The site on this bacterial sulfur reductase poses an awkward chemical problem: it is a mostly helical surface where acidic side chains mingle with glycine, alanine, threonine and a few larger hydrophobic residues. A binder has to cover the nonpolar parts while leaving carboxylates and backbone groups with partners or access to water. Every structure here is a computed model, and every binding outcome is a prediction drawn from such models, with nothing measured.

Target sequence: MPATTVYSVRVSIMSSPATEAGMYAEAWRFIAMALAEPAADSTELISEQPYQPEWLTPALGELATVALDAWQGEHTRLFTFPAVCPPFASPFLEDGMLDGYRAGELERFYGQFDLAIQGLPADYLGTMAEFIGFFLEKDDTSAAADFYREYLADWLDRFCDCLEGHAEFTFYRELAGEIRRQARGLRP

Starting nanobody: QVQLQESGGGLVQAGGSLRLSCAASGTTLSLSATGWYRQAPGKEREFVATILSNGKTFYADSVKGRFTISRDNAKNTVYLQMNSLKPEDTAVYYCAVVNRRIDNTQYWGQGTQVTVSS

Computed backbone of the complex, before any changes:
């Protein structure tokens, strides 16, 4: 199963023109970027993304002149152990004792597409968002919907509820709504 | 060492216009994100507009279409053009600047009063 080279070549060949699925792909990539730890260039990078939801204008404008330490502090409080709103599937499912097993299933699934997930658990929402974006970029809306149903549908609303209720920056409260909106687009 | 000086505030009739200036020394605004904030008496300070180092601009919903932020790099000054002013725009306006590639510190000006009468 050494599909890495074949997979990478097929991905680059599958670069498609702008489509409805392609715009949804950019939205999921935006979600992955928005969940990442902010760095000095994060505001500029977000501002340069193809996907620009209407709420982003006031929310990103507010963040751009906040001290980076304050933005990073809120990110850490929300998402880093002991996180207020952990961006992982396992804390929101039955009991946390199955998170390692479920992560193993996802790693095997990602391995079929030869994607390396170094340093992050397989059930991290940011990685899942990137993977959904990958399927949508290939215009494979069926695969994106199946992945959402199998790995996200059971818990994602609870993560969004947590984020809306606990985020101190408008950016993260609006991000919860964005995630919820994009998830609805995967439900036929 | 970083100093921001706001100017251009004053009293204006509803529907009128003002242009605020934020002149900076000790930092280079073309390498910074610069924002305008406002605070009315008894209210929390609120975001108005931001211009990034790459020139992109962002506005609060309440001012979008009426206010324009801009930067003059030669004068190291950021402006806020405020048109179609309303009594609810009455506040002290502050500029703030961050250059995250050099200094994580947020710097504030002293503020300039804008009063819009009906």
């Amino acid at each position: 199963m050494p599909a890495t080279t074949v997979y990478s070549v097929r991905v680059s060949i599958m670069s498609s023109p702008a489509t409805e699925a392609g715009m949804y792909a950019e939205a999921w990539r935006f979600i992955a970027m928005a969940l990442a730890e902010p760095a000095a260039d994060s505001t500029e990078l977000i501002s340069e993304q193809p996907y620009q939801p209407e709420w982003l204008t006031p929310a990103l404008g507010e963040l751009a002149t906040v001290a980076l330490d304050a933005w990073q502090g809120e990110h850490t409080r929300l998402f880093t152990f002991p996180a207020v709103c952990p961006p992982f599937a396992s804390p929101f499912l039955e009991d946390g004792m199955l998170d390692g097993y479920r992560a193993g299933e996802l790693e095997r699934f990602y391995g079929q597409f030869d994607l390396a997930i170094q340093g992050l658990p397989a059930d991290y929402l940011g990685t899942m968002a990137e993977f959904i974006g990958f399927f949508l970029e290939k215009d494979d809306t069926s695969a994106a919907a199946d992945f959402y149903r199998e790995y996200l549908a059971d818990w994602l609303d609870r993560f969004c509820d947590c984020l809306e209720g606990h985020a101190e920056f408008t950016f993260y409260r609006e991000l919860a709504g964005e995630i919820r909106r994009q998830a609805r687009g995967l439900r036929p | 060492q970083v100093q921001l000086q706001e100017s251009g505030g004053g009293l204006v009739q509803a529907g009128g216009s003002l242009r605020l200036s934020c002149a900076a020394s000790g930092t280079t605004l073309s390498l910074s994100a610069t924002g305008w904030y406002r605070q009315a008496p008894g209210k929390e300070r609120e975001f108005v507009a931001t211009i990034l180092s790459n020139g992109k601009t962002f506005y609060a919903d309440s001012v979008k279409g009426r206010f324009t932020i801009s930067r003059d790099n030669a004068k190291n000054t950021v402006y806020l053009q405020m048109n179609s002013l309303k009594p609810e725009d009455t506040a002290v306006y502050y500029c703030a600047v961050v250059n995250r590639r050099i200094d994580n510190t947020q710097y504030w000006g002293q503020g300039t009063q804008v009063t819009v009468s009906s």

Numbering is sequential along each chain and follows no antibody scheme. At the start, the binder's framework residues Y37 and F47 meet target P58, G61, E62 and T65. Its CDR2 loop reaches target E44, S47 and E48, while R100 in CDR3 lies against target A40, L68 and W71. Each step makes a substitution in the incumbent, the best design so far.

Step 1 is N104D in CDR3, where the asparagine rests against target L68. The variant behaves in the model as a binder about equivalent to the incumbent, and is not adopted. The aspartate keeps that contact but sits near the like charge of target D69. Preserving the shape seems to count for more here than staying neutral.

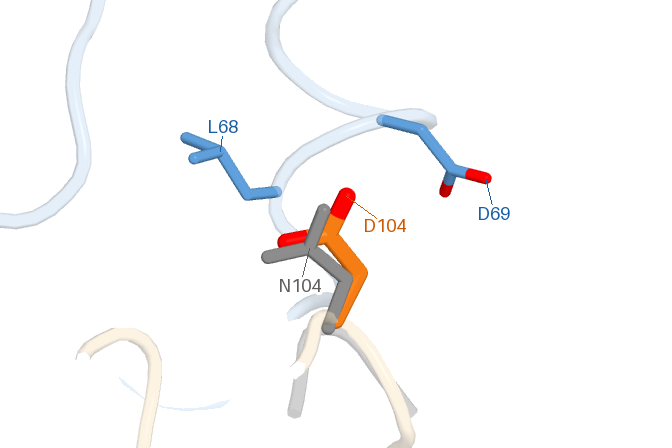
Binder N104D beside target L68 and D69, with the old side chain gray, the new one orange and target residues blue. Here and below, any dashes link polar atoms that lie close in one sampled model; the text goes by what most predictions agree on, which may be fewer bonds.

Step 2, N104Y, puts an aromatic ring at the same contact with target L68. The model suggests that this leaves affinity far lower than before. No reliable bound arrangement emerges, so any reason is a guess, but tyrosine may be too large for a spot that accepts asparagine and aspartate.

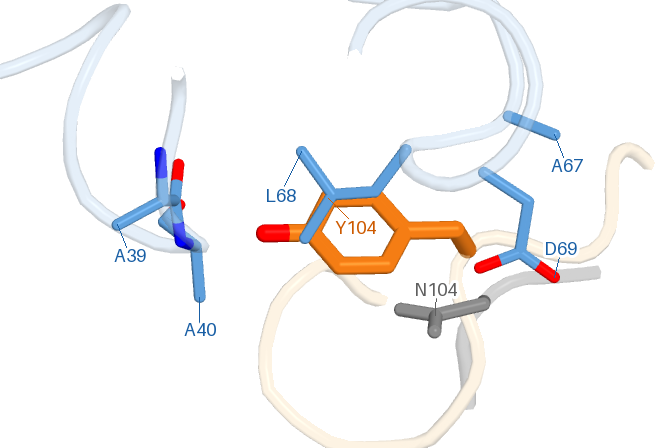
Binder N104Y overlaid on the earlier pose, with target A39, A40, A67, L68 and D69.

Step 3 is S53W in CDR2, where the serine hydrogen-bonds to target E44. I'd call it a predicted loser for binding. Tryptophan both bonds to and leans on target E44, but binder N54 loses its hydrogen bonds to target S47 and E48, and binder K56 leaves target E48. The bulky ring probably fits at its neighbours' expense.

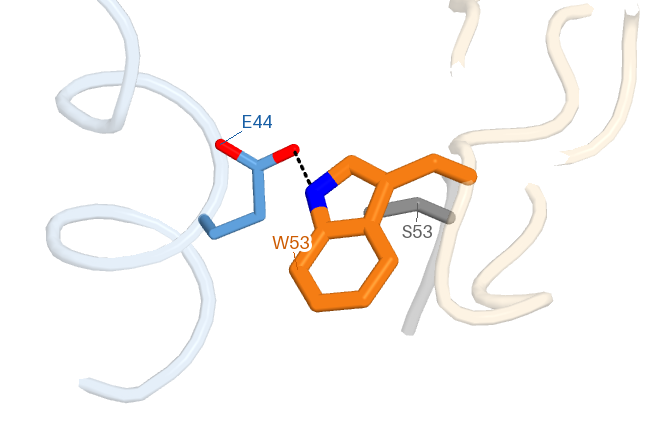
Binder S53W beside target E44.

Step 4 is T50K, replacing a CDR2 threonine that sits against target G61 and hydrogen-bonds to its backbone. Its predicted effect on binding is to weaken it severely. The variant cannot be placed on the target with confidence. Glycine lets a partner come very close to the helix, which likely leaves no room for a long, charged lysine.

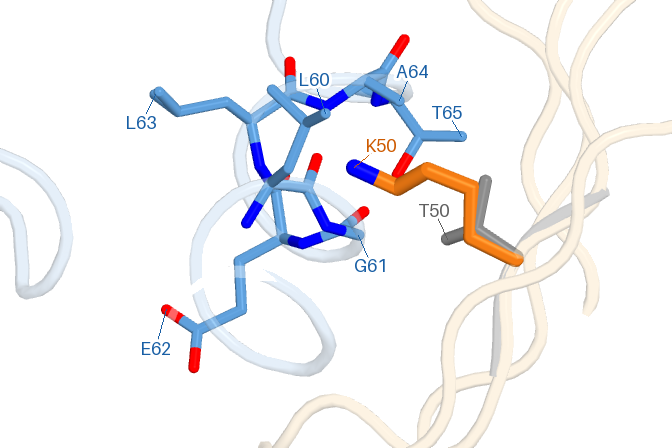
Binder T50K overlaid on the earlier pose, with target L60 through T65.

Step 5 is L52R in CDR2, where the leucine lies against target T43 and E44. The variant behaves computationally as a badly compromised binder, with no dependable pose. Although arginine could in principle pair with the glutamate, this position may need leucine's compact, nonpolar shape more than a complementary charge.

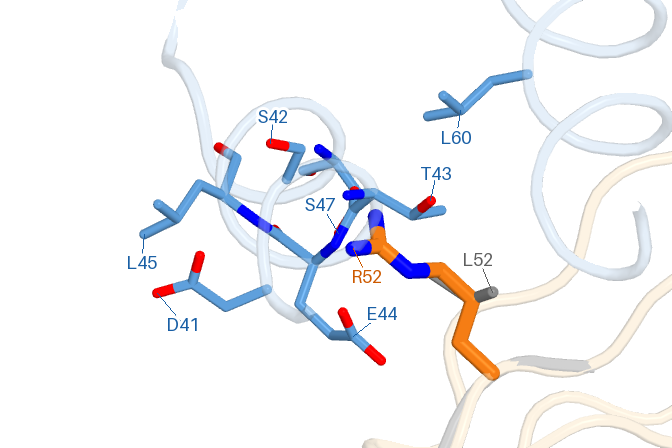
Binder L52R overlaid on the earlier pose, with target residues including T43, E44, S47 and L60.

Step 6 is V98R in CDR3, where the valine touches target T65. Modelled affinity ends up far lower than before. Arginine bonds to the backbone of target T65 and reaches target V66 and A67, and binder N104 gains contacts too. However, binder Y37 trades its hydrogen bonds to target E62 and T65 for simple contact with the threonine, and binder A33 leaves target A64. The longer side chain seems to disturb interactions worth more than those it adds.

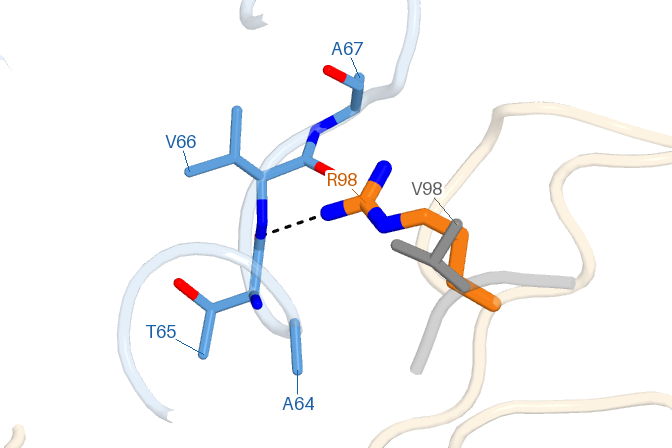
Binder V98R beside target A64, T65, V66 and A67.

Step 7 is G35P, at a CDR1 glycine that only grazes target T65. I'd call this a heavy loser for predicted binding. No convincing complex forms in the model, and so slight a contact hardly explains that. Proline restricts the backbone and removes an amide hydrogen, so it may distort the strand leading to binder Y37.

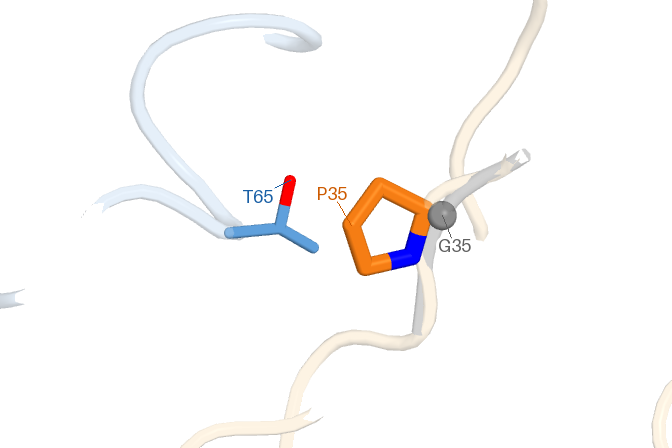
Binder G35P overlaid on the earlier pose, with target T65.

Step 8, S53M, returns to the serine that bonds to target E44. Predicted binding stays about as it is, and the incumbent stands. Methionine only brushes the glutamate, while binder K56 gives up target E48 and gains a hydrogen bond to the backbone of target S47. The serine's bond appears dispensable, and a flexible chain, unlike tryptophan, leaves the bonds of binder N54 intact.

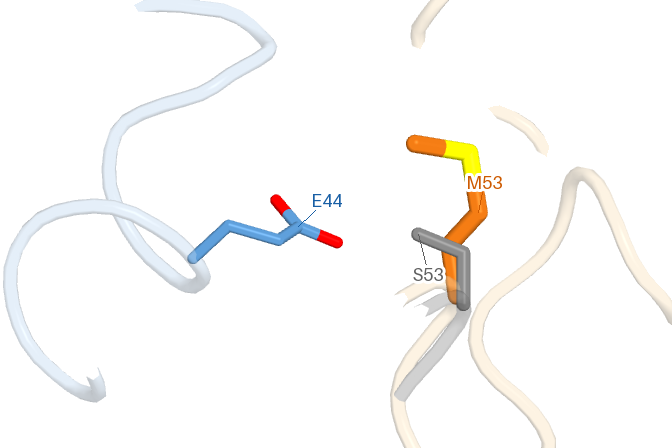
Binder S53M beside target E44.

Step 9, L52N, swaps the leucine against target T43 and E44 for a polar residue of similar size. The variant is modelled as a severely compromised binder, and its position on the target is unresolved. With arginine also failing, I infer that leucine's nonpolar character matters, either for contact or for supporting the loop.

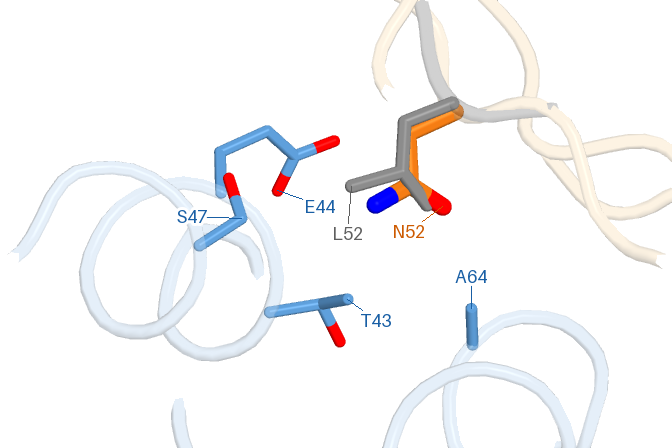
Binder L52N overlaid on the earlier pose, with target T43, E44, S47 and A64.

Step 10 is S53E, placing a carboxylate where serine bonds to target E44. The model suggests much lower affinity and offers no trustworthy pose. Since the similarly long methionine is tolerated, repulsion between the two glutamates is the likely cause.

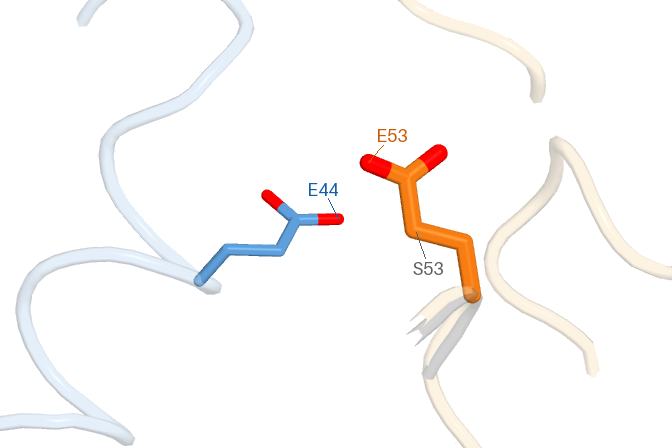
Binder S53E overlaid on the earlier pose, with target E44.

Step 11 is Y59P in CDR2, where the tyrosine makes only glancing contact with target T57 and P58. I'd call it a winner for predicted binding, and it becomes the incumbent. The proline settles against target T57. Its compact ring may fit more closely or steady the backbone in a useful shape, so the effect of a proline seems to depend heavily on its setting.

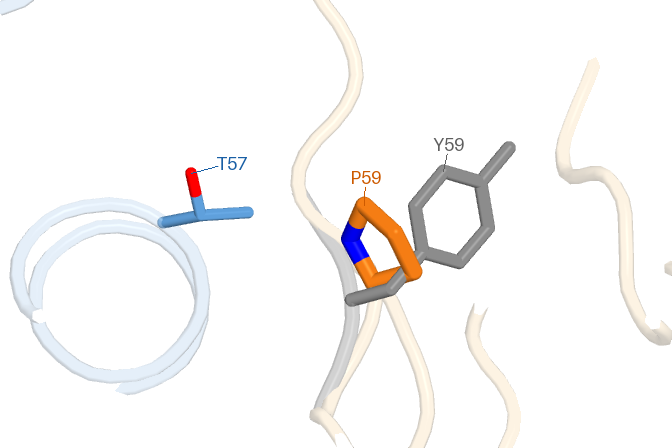
Binder Y59P beside target T57.

Step 12 adds A33V to the Y59P design, enlarging a CDR1 alanine that meets target A64. What this does to computed binding is weaken it sharply. Valine touches target A64 and T65, binder D61 gains contact with target P58, and binder R101 forms a salt bridge with target D41. These gains do not explain the result, though a branched side chain may crowd a close fit.

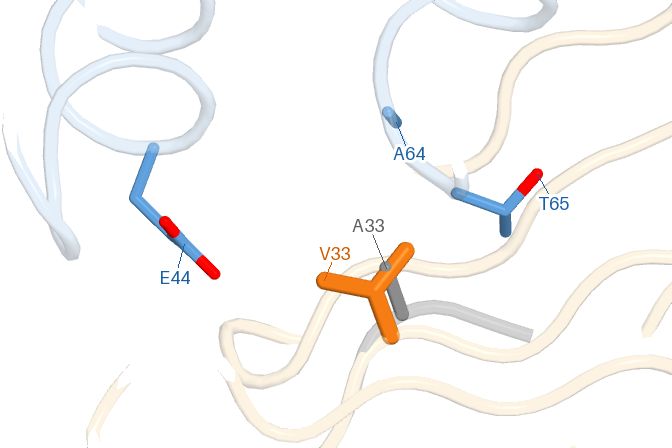
Binder A33V beside target E44, A64 and T65.

Step 13 tries N104D with P59 in place, again changing the asparagine next to target L68. The variant is predicted to bind about as well as the incumbent and is set aside. Aspartate now touches both target L68 and D69, and the added contact may offset the cost of neighbouring negative charges.

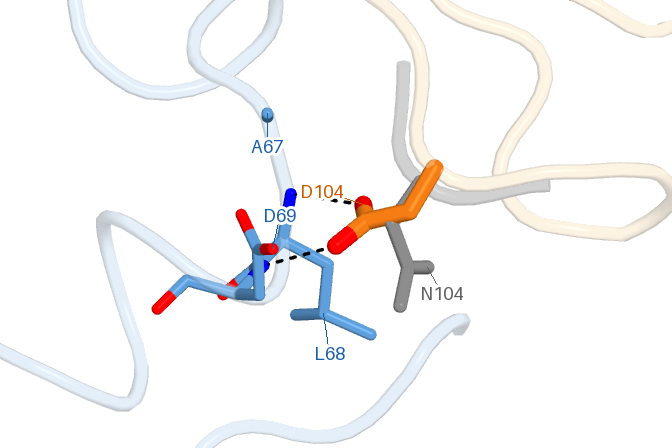
Binder N104D beside target A67, L68 and D69.

Step 14 is Q106R in CDR3, where the glutamine hydrogen-bonds to the backbone of target T65. The model puts affinity higher than before, so the incumbent now carries Y59P and Q106R. Arginine keeps the backbone bond, and binder N104 gains contact with target D69. No salt bridge appears, but a positive charge may suit this acidic surface when it preserves the existing interactions.

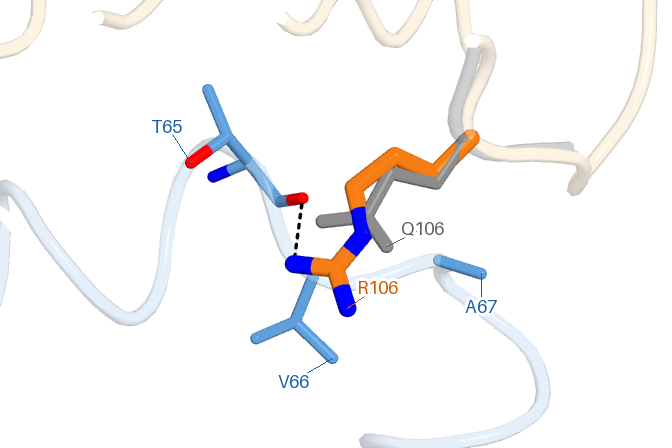
Binder Q106R beside target T65, V66 and A67.

Step 15 is V98H, exchanging the valine against target T65 for an imidazole side chain. I'd call it a loser by a wide margin for predicted binding. The model finds no credible way to seat the variant. Histidine and arginine are both larger and more polar than valine, which suggests that this space suits a small nonpolar group.

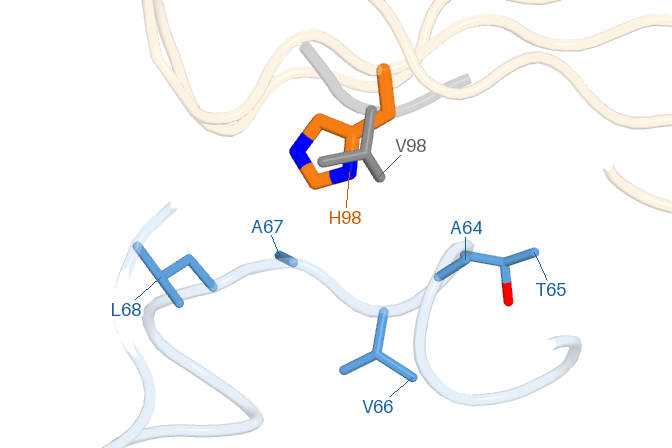
Binder V98H with target A64, T65, V66, A67 and L68.

Step 16 is F58L in CDR2, where the phenylalanine spans target S47, T57, L60 and G61. Its expected effect on binding is to strengthen it, and it joins Y59P and Q106R in the incumbent. Leucine lets go of target S47 and keeps the rest. The contacts alone do not account for the gain, but a smaller aliphatic group may fit more comfortably against the helix.

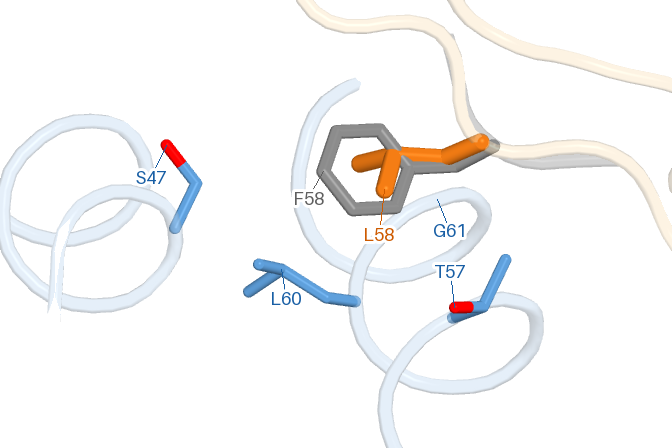
Binder F58L beside target S47, T57, L60 and G61.

Step 17 is K56T in CDR2, where the incumbent's lysine lies along target S47 and hydrogen-bonds to its backbone. The variant behaves in the model as a greatly compromised binder, without a well-defined pose, and is dropped. Threonine is probably too short to keep the bond, and it also removes a positive charge near an acidic surface.

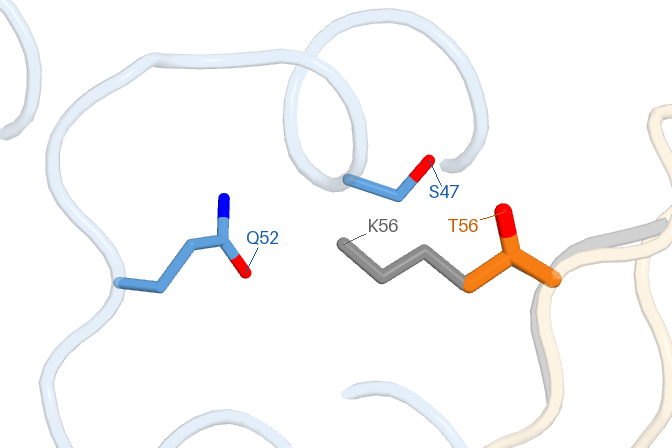
Binder K56T overlaid on the earlier pose, with target S47 and Q52.

The best design overall carries F58L, Y59P and Q106R. It is predicted to bind far better than the starting nanobody, and its interface is modelled with confidence.

Final sequence: QVQLQESGGGLVQAGGSLRLSCAASGTTLSLSATGWYRQAPGKEREFVATILSNGKTLPADSVKGRFTISRDNAKNTVYLQMNSLKPEDTAVYYCAVVNRRIDNTRYWGQGTQVTVSS

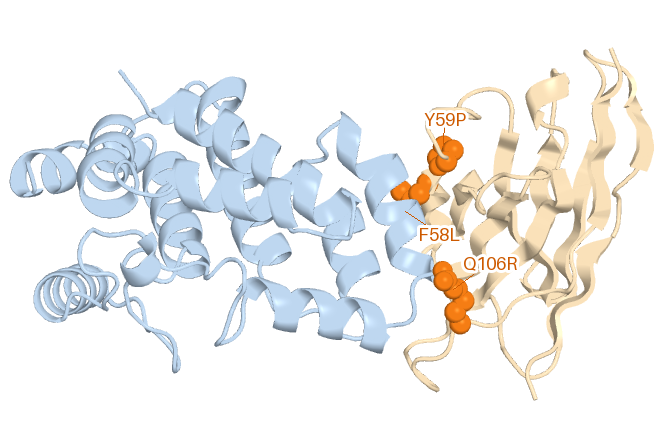
The final complex, with the target pale blue, the binder pale orange and the side chains from F58L, Y59P and Q106R as orange spheres.

The predictions favor a binder that fits closely against the target stretch from T57 to T65. On the binder, that means small nonpolar A33 and V98 facing target A64 and T65, a short hydrogen-bonding T50 against target G61, and glycine at position 35. Compact L58 and P59 cover the region around target T57. Binder Y37 and F47 supply framework hydrogen bonds and aromatic contact, while binder R100 bonds to target T43 and the backbone of target L63, A64 and V66. None of those three is substituted, so their importance is inferred from the modelled contacts.

Around this centre, the predictions favor binder N54 bonding to target S47 and E48, and long, positive side chains at binder 56 and 106 that reach the target backbone. Binder 52 is best left as leucine, although it is not among the final design's direct contacts. Binder 53 accepts serine or methionine, and binder 104 accepts asparagine or aspartate.

The models argue against extra bulk at binder 33, 50 and 98, large aromatics at 53 and 104, glutamate at 53, polar replacements at 52, threonine at 56 and proline at 35. Despite the target's acidic side chains, added positive charge is predicted to help only at binder 106 among the positions tried, and additional contacts are no guarantee of better predicted binding.